# Nanobody mutations at the surface of a betaproteobacterial anti-sigma-factor

The target was an anti-sigma-factor from Betaproteobacteria, possibly a single domain of the full protein. All structures and effects on binding were computed, and none has been tested experimentally.

Target sequence: MTEREGVKMVMQGNLDMDTVPVLYATGLKHLAGADLHVDFSRVEAVDSAAVSMLLGWARTAQRGQRELRVAGLPDDLLSLARLYGVDELLPRQSE

Starting nanobody (VHH): QVQLQESGGGLVQPGGSLRLSCAASGTIDYDSIMGWYRQAPGKERELVASIRNDLATSYAESVEGRFTISRDNVKNTLYLQMNSLKPEDTAMYYCRDDETDSWGQGTQVTVSS

Predicted complex (target, then binder):
């Protein structure tokens, strides 16, 4: 890794099948060059696409030896992750 | 096809503020990611901030809390409000449209006492 600068990504609105593909790609682009901090505190609604996005980002960060931090995860997102049995695979929340 | 023109740069003292504008001529996809990048002498161009319509904004951590990106789709203009400027922010600032990989010519920001 040639740099340690991080990027903070703030999301809002709905995270669903219509919005996740572009947001996912944006996060991947950031992870290619930097550590990533994602703020979910303004997100209004989520579905299973949001869980999949987080898991994909986490796997990419691990393989690229990048740090991924998340903040403000909605309770609905955590509930969906628990329902699917993948809650322990989510990135740890930071303050 | 898409032409971008930055303005608003200048010389400012540390702690000061500037507001950059990027006017687009031609059609910008509503869903395109637009952003501001900067390049200081001897360094590579780096992301400063980006915005995807009303869904997400991203900031380099070095400017987070001090800079605010916004987009006016009616005026077809991208903005960067820069507050609490530091000498380290001195650079040529470029506007970019990701969809078309279009860049402006740049506007110089110099923060010096």
């Amino acid at each position: 890794m040639t740099e340690r600068e991080g990027v903070k990504m703030v999301m809002q609105g709905n995270l669903d099948m219509d919005t996740v593909p572009v947001l996912y790609a944006t996060g991947l682009k950031h992870l290619a060059g930097a550590d990533l901090h994602v703020d979910f505190s303004r997100v209004e609604a989520v579905d299973s696409a949001a869980v999949s996005m987080l898991l994909g980002w986490a796997r990419t960060a691990q393989r690229g030896q990048r740090e991924l931090r998340v903040a403000g995860l909605p309770d609905d997102l955590l509930s969906l992750a628990r329902l699917y049995g993948v809650d322990e695979l989510l990135p740890r929340q930071s303050e | 096809q898409v032409q971008l023109q930055e303005s608003g740069g200048g010389l400012v003292q540390p702690g000061g503020s500037l507001r950059l504008s990027c006017a687009a001529s031609g059609t910008i996809d509503y869903d395109s990611i637009m952003g501001w990048y900067r390049q200081a002498p001897g360094k590579e161009r780096e992301l400063v901030a980006s915005i995807r319509n009303d869904l997400a904004t991203s900031y380099a951590e070095s400017v987070e809390g001090r800079f605010t990106i916004s987009r006016d789709n009616v005026k077809n203009t991208l903005y960067l409000q820069m507050n609490s400027l530091k000498p380290e922010d001195t650079a040529m600032y470029y506007c970019r449209d990701d969809e078309t990989d279009s860049w402006g010519q740049g506007t110089q920001v110099t923060v010096s006492s």

Residues were numbered sequentially along each chain, without an antibody numbering scheme. The site comprised an extended stretch of the target, Gly6 to Gln12, and a helical face bearing Thr19, Val22, Leu23, Thr26, Lys29 and His30. Binder residues 54 to 61, in CDR2 and the adjoining framework, ran along the extended stretch and made backbone hydrogen bonds to it. Binder Ile33 in CDR1 and Asp98 in CDR3 met the helical face.

Each step mutated the template, meaning the best design up to that point, and was compared with it.

## CDR2 and its surroundings

In step 1, S50N+L55F looked like a downgrade in silico. Binder Phe55 kept the leucine's backbone bond to target Gln12 and its contact with Thr19, and also reached Leu23. Asn50, like the serine before it, only grazed the helix. Binder Ala56 lost target Met11 and binder Glu46 approached the like-charged target Glu5, which may have outweighed the added packing.

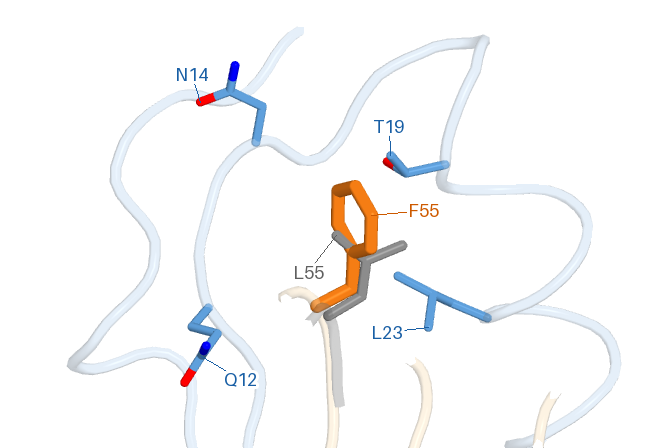
L55F near target Gln12, Thr19 and Leu23, with the old side chain gray, the new one orange and target residues blue. In every panel, a dashed line is a polar contact in that particular model; the text counts only contacts that most of the models share.

Introduced into the template in step 2, L55I+S58V produced no net change in predicted binding. In CDR2, Ile55 traded target Thr19 for Leu23. Val58 gave up the serine's hydrogen bond to target His30 but lay against Val7 as well as Met9 and His30. Gains and losses may have balanced, and the template was kept.

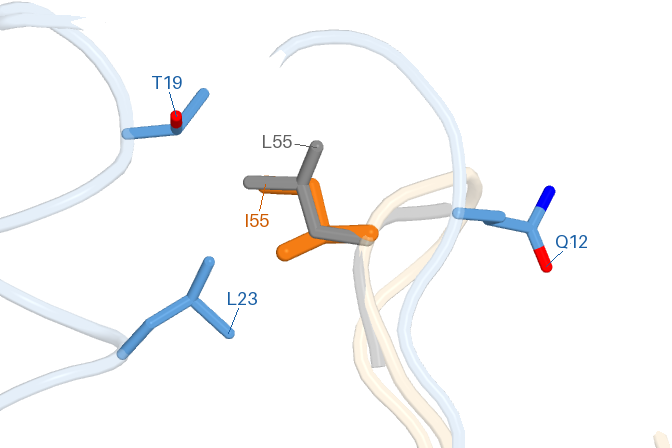
L55I near target Gln12, Thr19 and Leu23.

Under S58D+Y59M+D98M, in step 3, predicted binding was worse. Binder Asp58 preserved the serine's contacts, and Met59 preserved the backbone bond to target Lys8. In CDR3, however, Met98 could not reproduce the aspartate's salt bridge to target Lys29. That loss was a plausible cause, although the mutations were not separated.

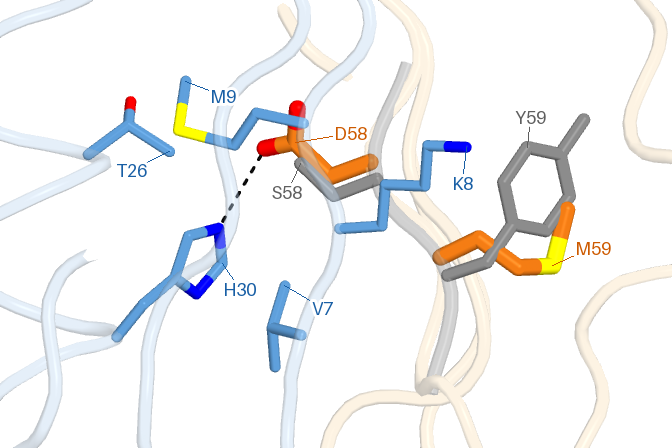
S58D and Y59M near target Val7, Lys8, Met9 and His30.

Checked in silico in step 4, D31N+T57E looked like an upgrade and became the template. Position 31 in CDR1 had no lasting contact before or after, and Glu57 in CDR2 made the same backbone bond to target Val10 as threonine. Elsewhere, binder Ala56 settled against target Met9, while binder Glu46 neared target Glu5. These contacts did not clearly explain the gain.

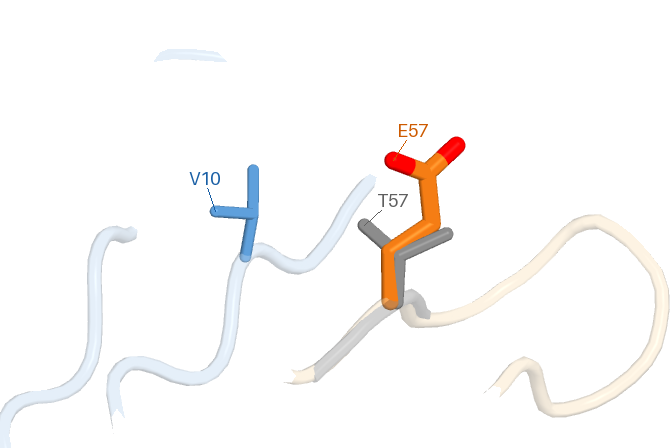
T57E beside target Val10.

In step 5, L55P produced a large loss in predicted binding. The proline kept a backbone bond to target Gln12 and touched Gln12, Thr19 and Leu23. However, binder Asp54 lost its own bond to Gln12, Ala56 left target Met9, and Glu61 lost a salt bridge with target Arg69. Proline restricts backbone geometry and probably distorted this part of CDR2.

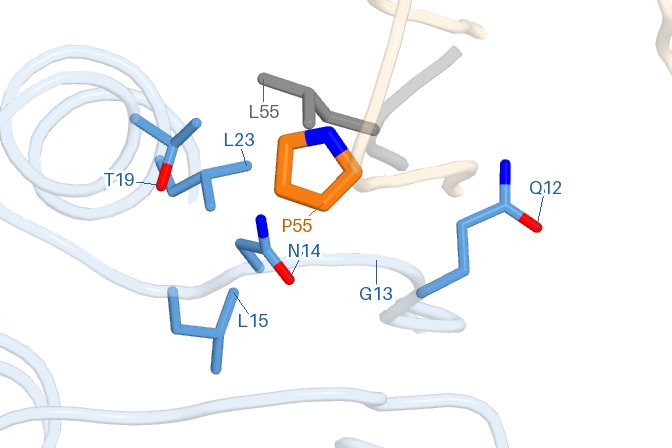
L55P near target Gln12, Thr19 and Leu23.

With L55D, in step 6, binding was predicted to be worse. The backbone bond to target Gln12 survived, but the side chain moved from Thr19 to Leu23, and binder Ala56 lost target Met9. A carboxylate against leucine sheds water without gaining a polar partner, a likely cost that a new contact between binder Ile33 and target Val22 did not offset.

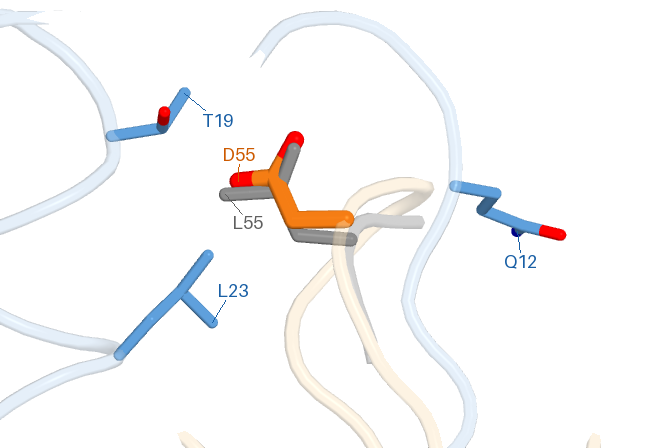
L55D near target Gln12, Thr19 and Leu23.

Step 7 checked I33Q+E57M+S58E in silico, and the result looked like a draw. Binder Gln33 only brushed target Thr26, on which the isoleucine had rested. Met57 added side-chain contact to its backbone bond with target Val10. Glu58 lay against target Met9 and His30 without the serine's hydrogen bond, while Ala56 lost Met9. The template was unchanged.

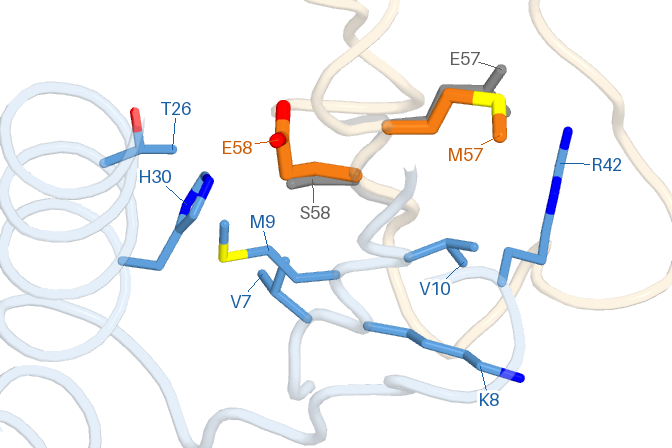
S58E and E57M near target Met9, Val10 and His30.

Introduced in step 8, S58R+Y59K caused a large drop in predicted binding. Binder Ser58 had hydrogen-bonded to target His30, and Tyr59 had paired with the backbone of target Lys8. The variant could not be placed reliably on the target, so no new contacts could be assigned.

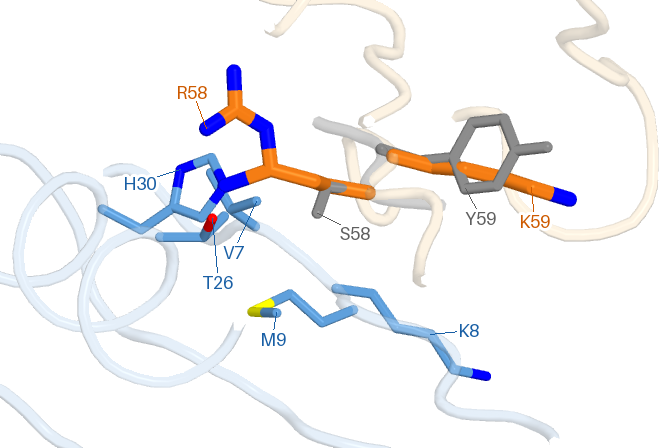
S58R and Y59K near target Lys8, Met9 and His30.

Under S58R alone, in step 9, predicted binding was far worse, again without a reliable binding mode. Arginine was thus sufficient for the loss. Its bulk and positive charge probably suited neither the space beside target Met9 and His30 nor the nearby Lys29. Length alone seemed an unlikely cause, since the variant carrying Glu58 had been tolerated.

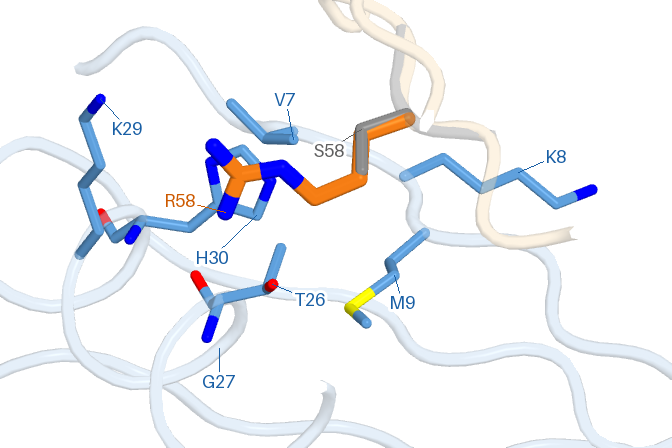
S58R laid onto the template's pose, near target Met9, Thr26, Lys29 and His30.

In silico, L55R+A56L looked like a downgrade in step 10. Binder Arg55 retained the contacts with target Gln12 and Thr19 and added a hydrogen bond to the Asn14 backbone. Leu56 reached beyond target Met9 to Leu23 and Thr26. The additional contacts did not account for the loss, though crowding or partial burial of the charge may have contributed.

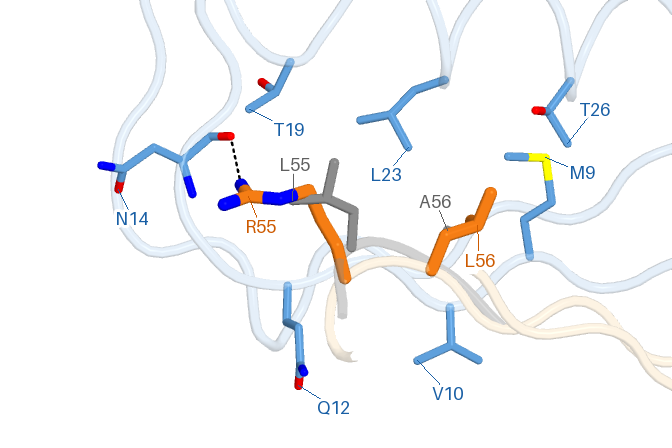
L55R and A56L near target Met9, Asn14, Thr19, Leu23 and Thr26.

Introduced by itself in step 11, L55I produced a large loss in predicted binding. Binder Leu55 had engaged target Gln12 and Thr19, whereas the isoleucine variant yielded no dependable model of the complex. Branching near the backbone may have been unfavorable here, but the same mutation had been tolerated in step 2, so any such effect depended on context.

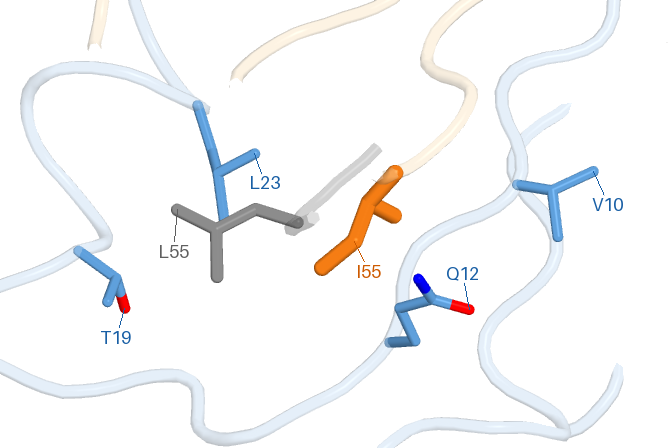
L55I laid onto the template's pose, near target Gln12, Thr19 and Leu23.

## CDR1, CDR3 and the helical face

Under I33E, in step 12, predicted binding was better, and the variant became the template. Binder Ile33 had rested against target Thr26, while the glutamate formed a salt bridge with Lys29. Because this was a single mutation, the gain could reasonably be attributed to charge pairing at the helix. It came despite loss of the bridge between binder Glu61 and target Arg69.

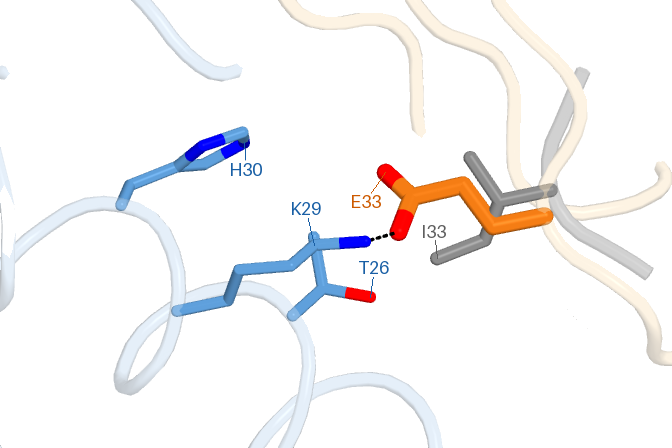
I33E near target Thr26, Lys29 and His30.

Checked in silico in step 13, D29H looked neutral and was not retained. Neither aspartate nor histidine at this CDR1 position made persistent contact with the target, consistent with a side chain outside the interface.

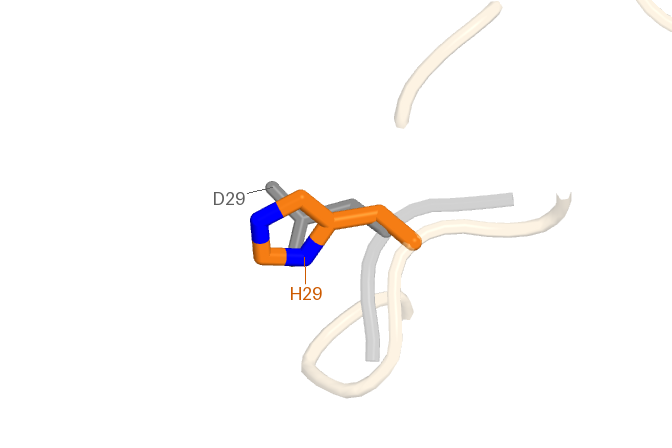
D29H, with no target residue close enough to be drawn.

In step 14, L55I+D98T produced a loss in predicted binding. Binder Ile55 kept target Gln12 and Leu23 but released Thr19, and Thr98 lost the aspartate's salt bridge to target Lys29. Binder Arg52 also lost a hydrogen bond to target Thr26, and Ala56 left Met9. As in step 3, removal of Asp98 accompanied a decline, but L55I could also have been responsible.

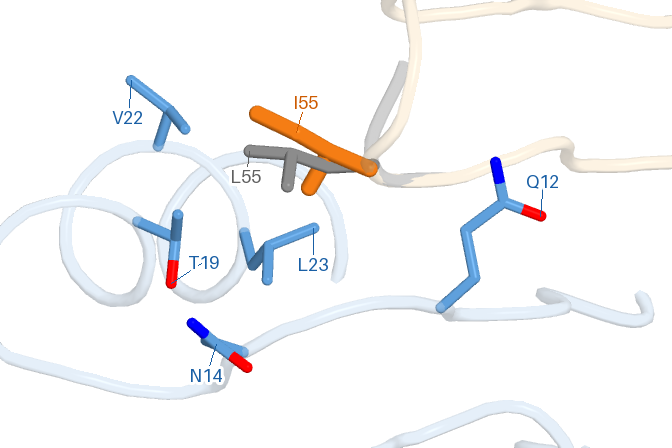
L55I near target Gln12, Thr19, Val22 and Leu23.

## Between the strand and the helix

With M34L+R52V+S58I, in step 15, predicted binding improved, and all three mutations were carried forward. Binder Ile58 replaced the serine's hydrogen bond to target His30 with packing across Val7, Met9 and His30. Val52 sat against target Thr26, where arginine had made a hydrogen bond while touching Val22. Position 34 stayed out of contact. In CDR1, Asn31 gained target Val22, and Glu33 now touched and hydrogen-bonded to His30. The smaller residue at 52 may have let CDR1 approach the helix while Ile58 covered nonpolar surface, but no mutation was isolated.

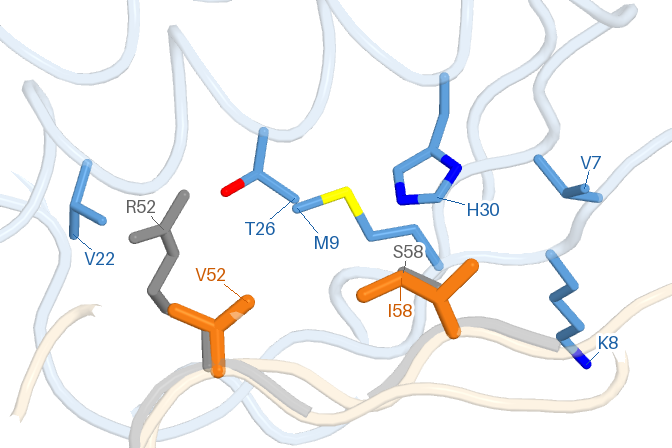
S58I and R52V near target Val7, Met9, Val22, Thr26 and His30.

Checked against this template in step 16, L55I looked like a draw in silico and was not adopted. The isoleucine kept target Gln12, Thr19 and Leu23 and added Val22, while binder Ala56 lost target Met9. The contrast with step 11 suggested that the intervening mutations had made the interface more tolerant.

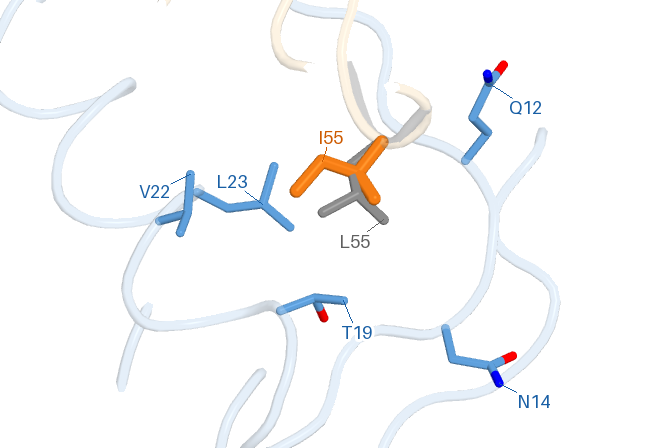
L55I near target Gln12, Thr19, Val22 and Leu23.

Introduced in step 17, N31W+E57F produced no net change in predicted binding, and the template stood. Binder Trp31 met target Val22 as asparagine had. Phe57 kept the backbone bond to target Val10 and leaned on Gln12. Meanwhile, binder Glu33 no longer packed against target His30, and Ile58 lost Val7, so the aromatic rings brought no evident advantage.

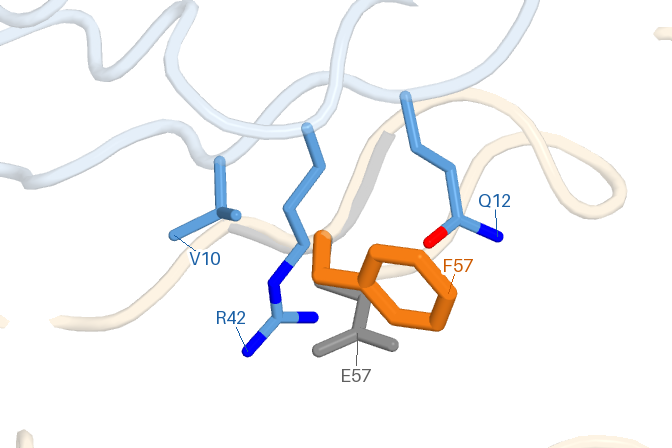
E57F near target Val10, Gln12 and Arg42.

Under V52I+N53G+L55I, in step 18, predicted binding was essentially unaffected. In CDR2, Ile52 covered target Thr26 as valine had, position 53 remained out of contact, and Ile55 reproduced the leucine's contacts. Binder Ala56 shifted from target Met9 to Met11. The mutations were not retained.

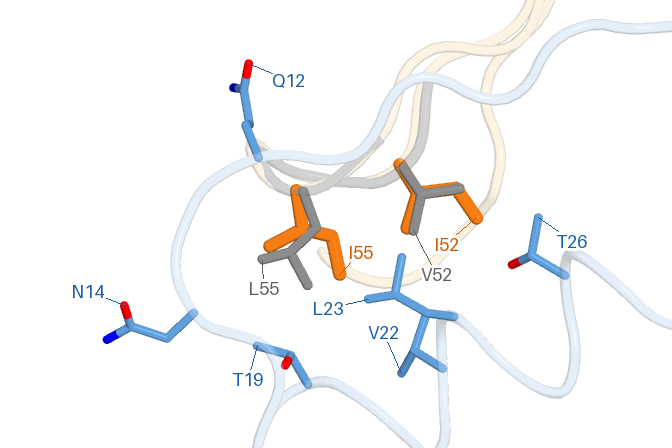
L55I and V52I near target Gln12, Thr19, Leu23 and Thr26.

## The interface as a whole

The best design was that of step 15, carrying D31N+I33E+M34L+R52V+T57E+S58I. Its interface was modeled with confidence, and it was predicted to bind far better than the starting nanobody.

Final sequence: QVQLQESGGGLVQPGGSLRLSCAASGTIDYNSELGWYRQAPGKERELVASIVNDLAEIYAESVEGRFTISRDNVKNTLYLQMNSLKPEDTAMYYCRDDETDSWGQGTQVTVSS

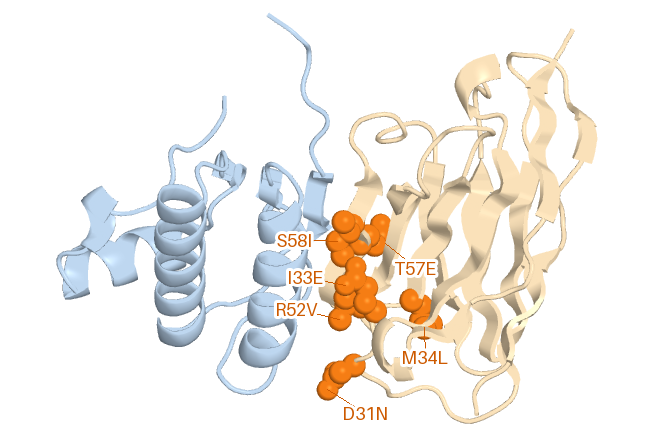
The final complex, with the target pale blue, the binder pale orange and side chains that differ from the start as orange spheres.

The predictions favored an intact row of backbone hydrogen bonds from binder positions 54, 55, 57, 59 and 61 to target Gln12, Val10, Lys8 and Gly6. Position 57 kept its bond with varied side chains. In the final model, binder Glu61 and Glu64 flanked this row with salt bridges to target Arg69 and Lys8.

Between strand and helix, the predictions favored modest aliphatic side chains: leucine at binder position 55 against target Thr19 and Leu23, alanine at 56 against Met9, isoleucine at 58 across Val7, Met9 and His30, and valine or isoleucine at 52 against Thr26. Support for those at 52, 56 and 58 came only from combined mutations. At target Lys29 they favored acidic partners, most clearly binder Glu33 and probably Asp98.

The clearest things to avoid, according to the predictions, were arginine at binder position 58 and proline or aspartate at 55. Isoleucine at 55 was unreliable, and variants with phenylalanine or arginine there also fared worse, though each carried a second mutation.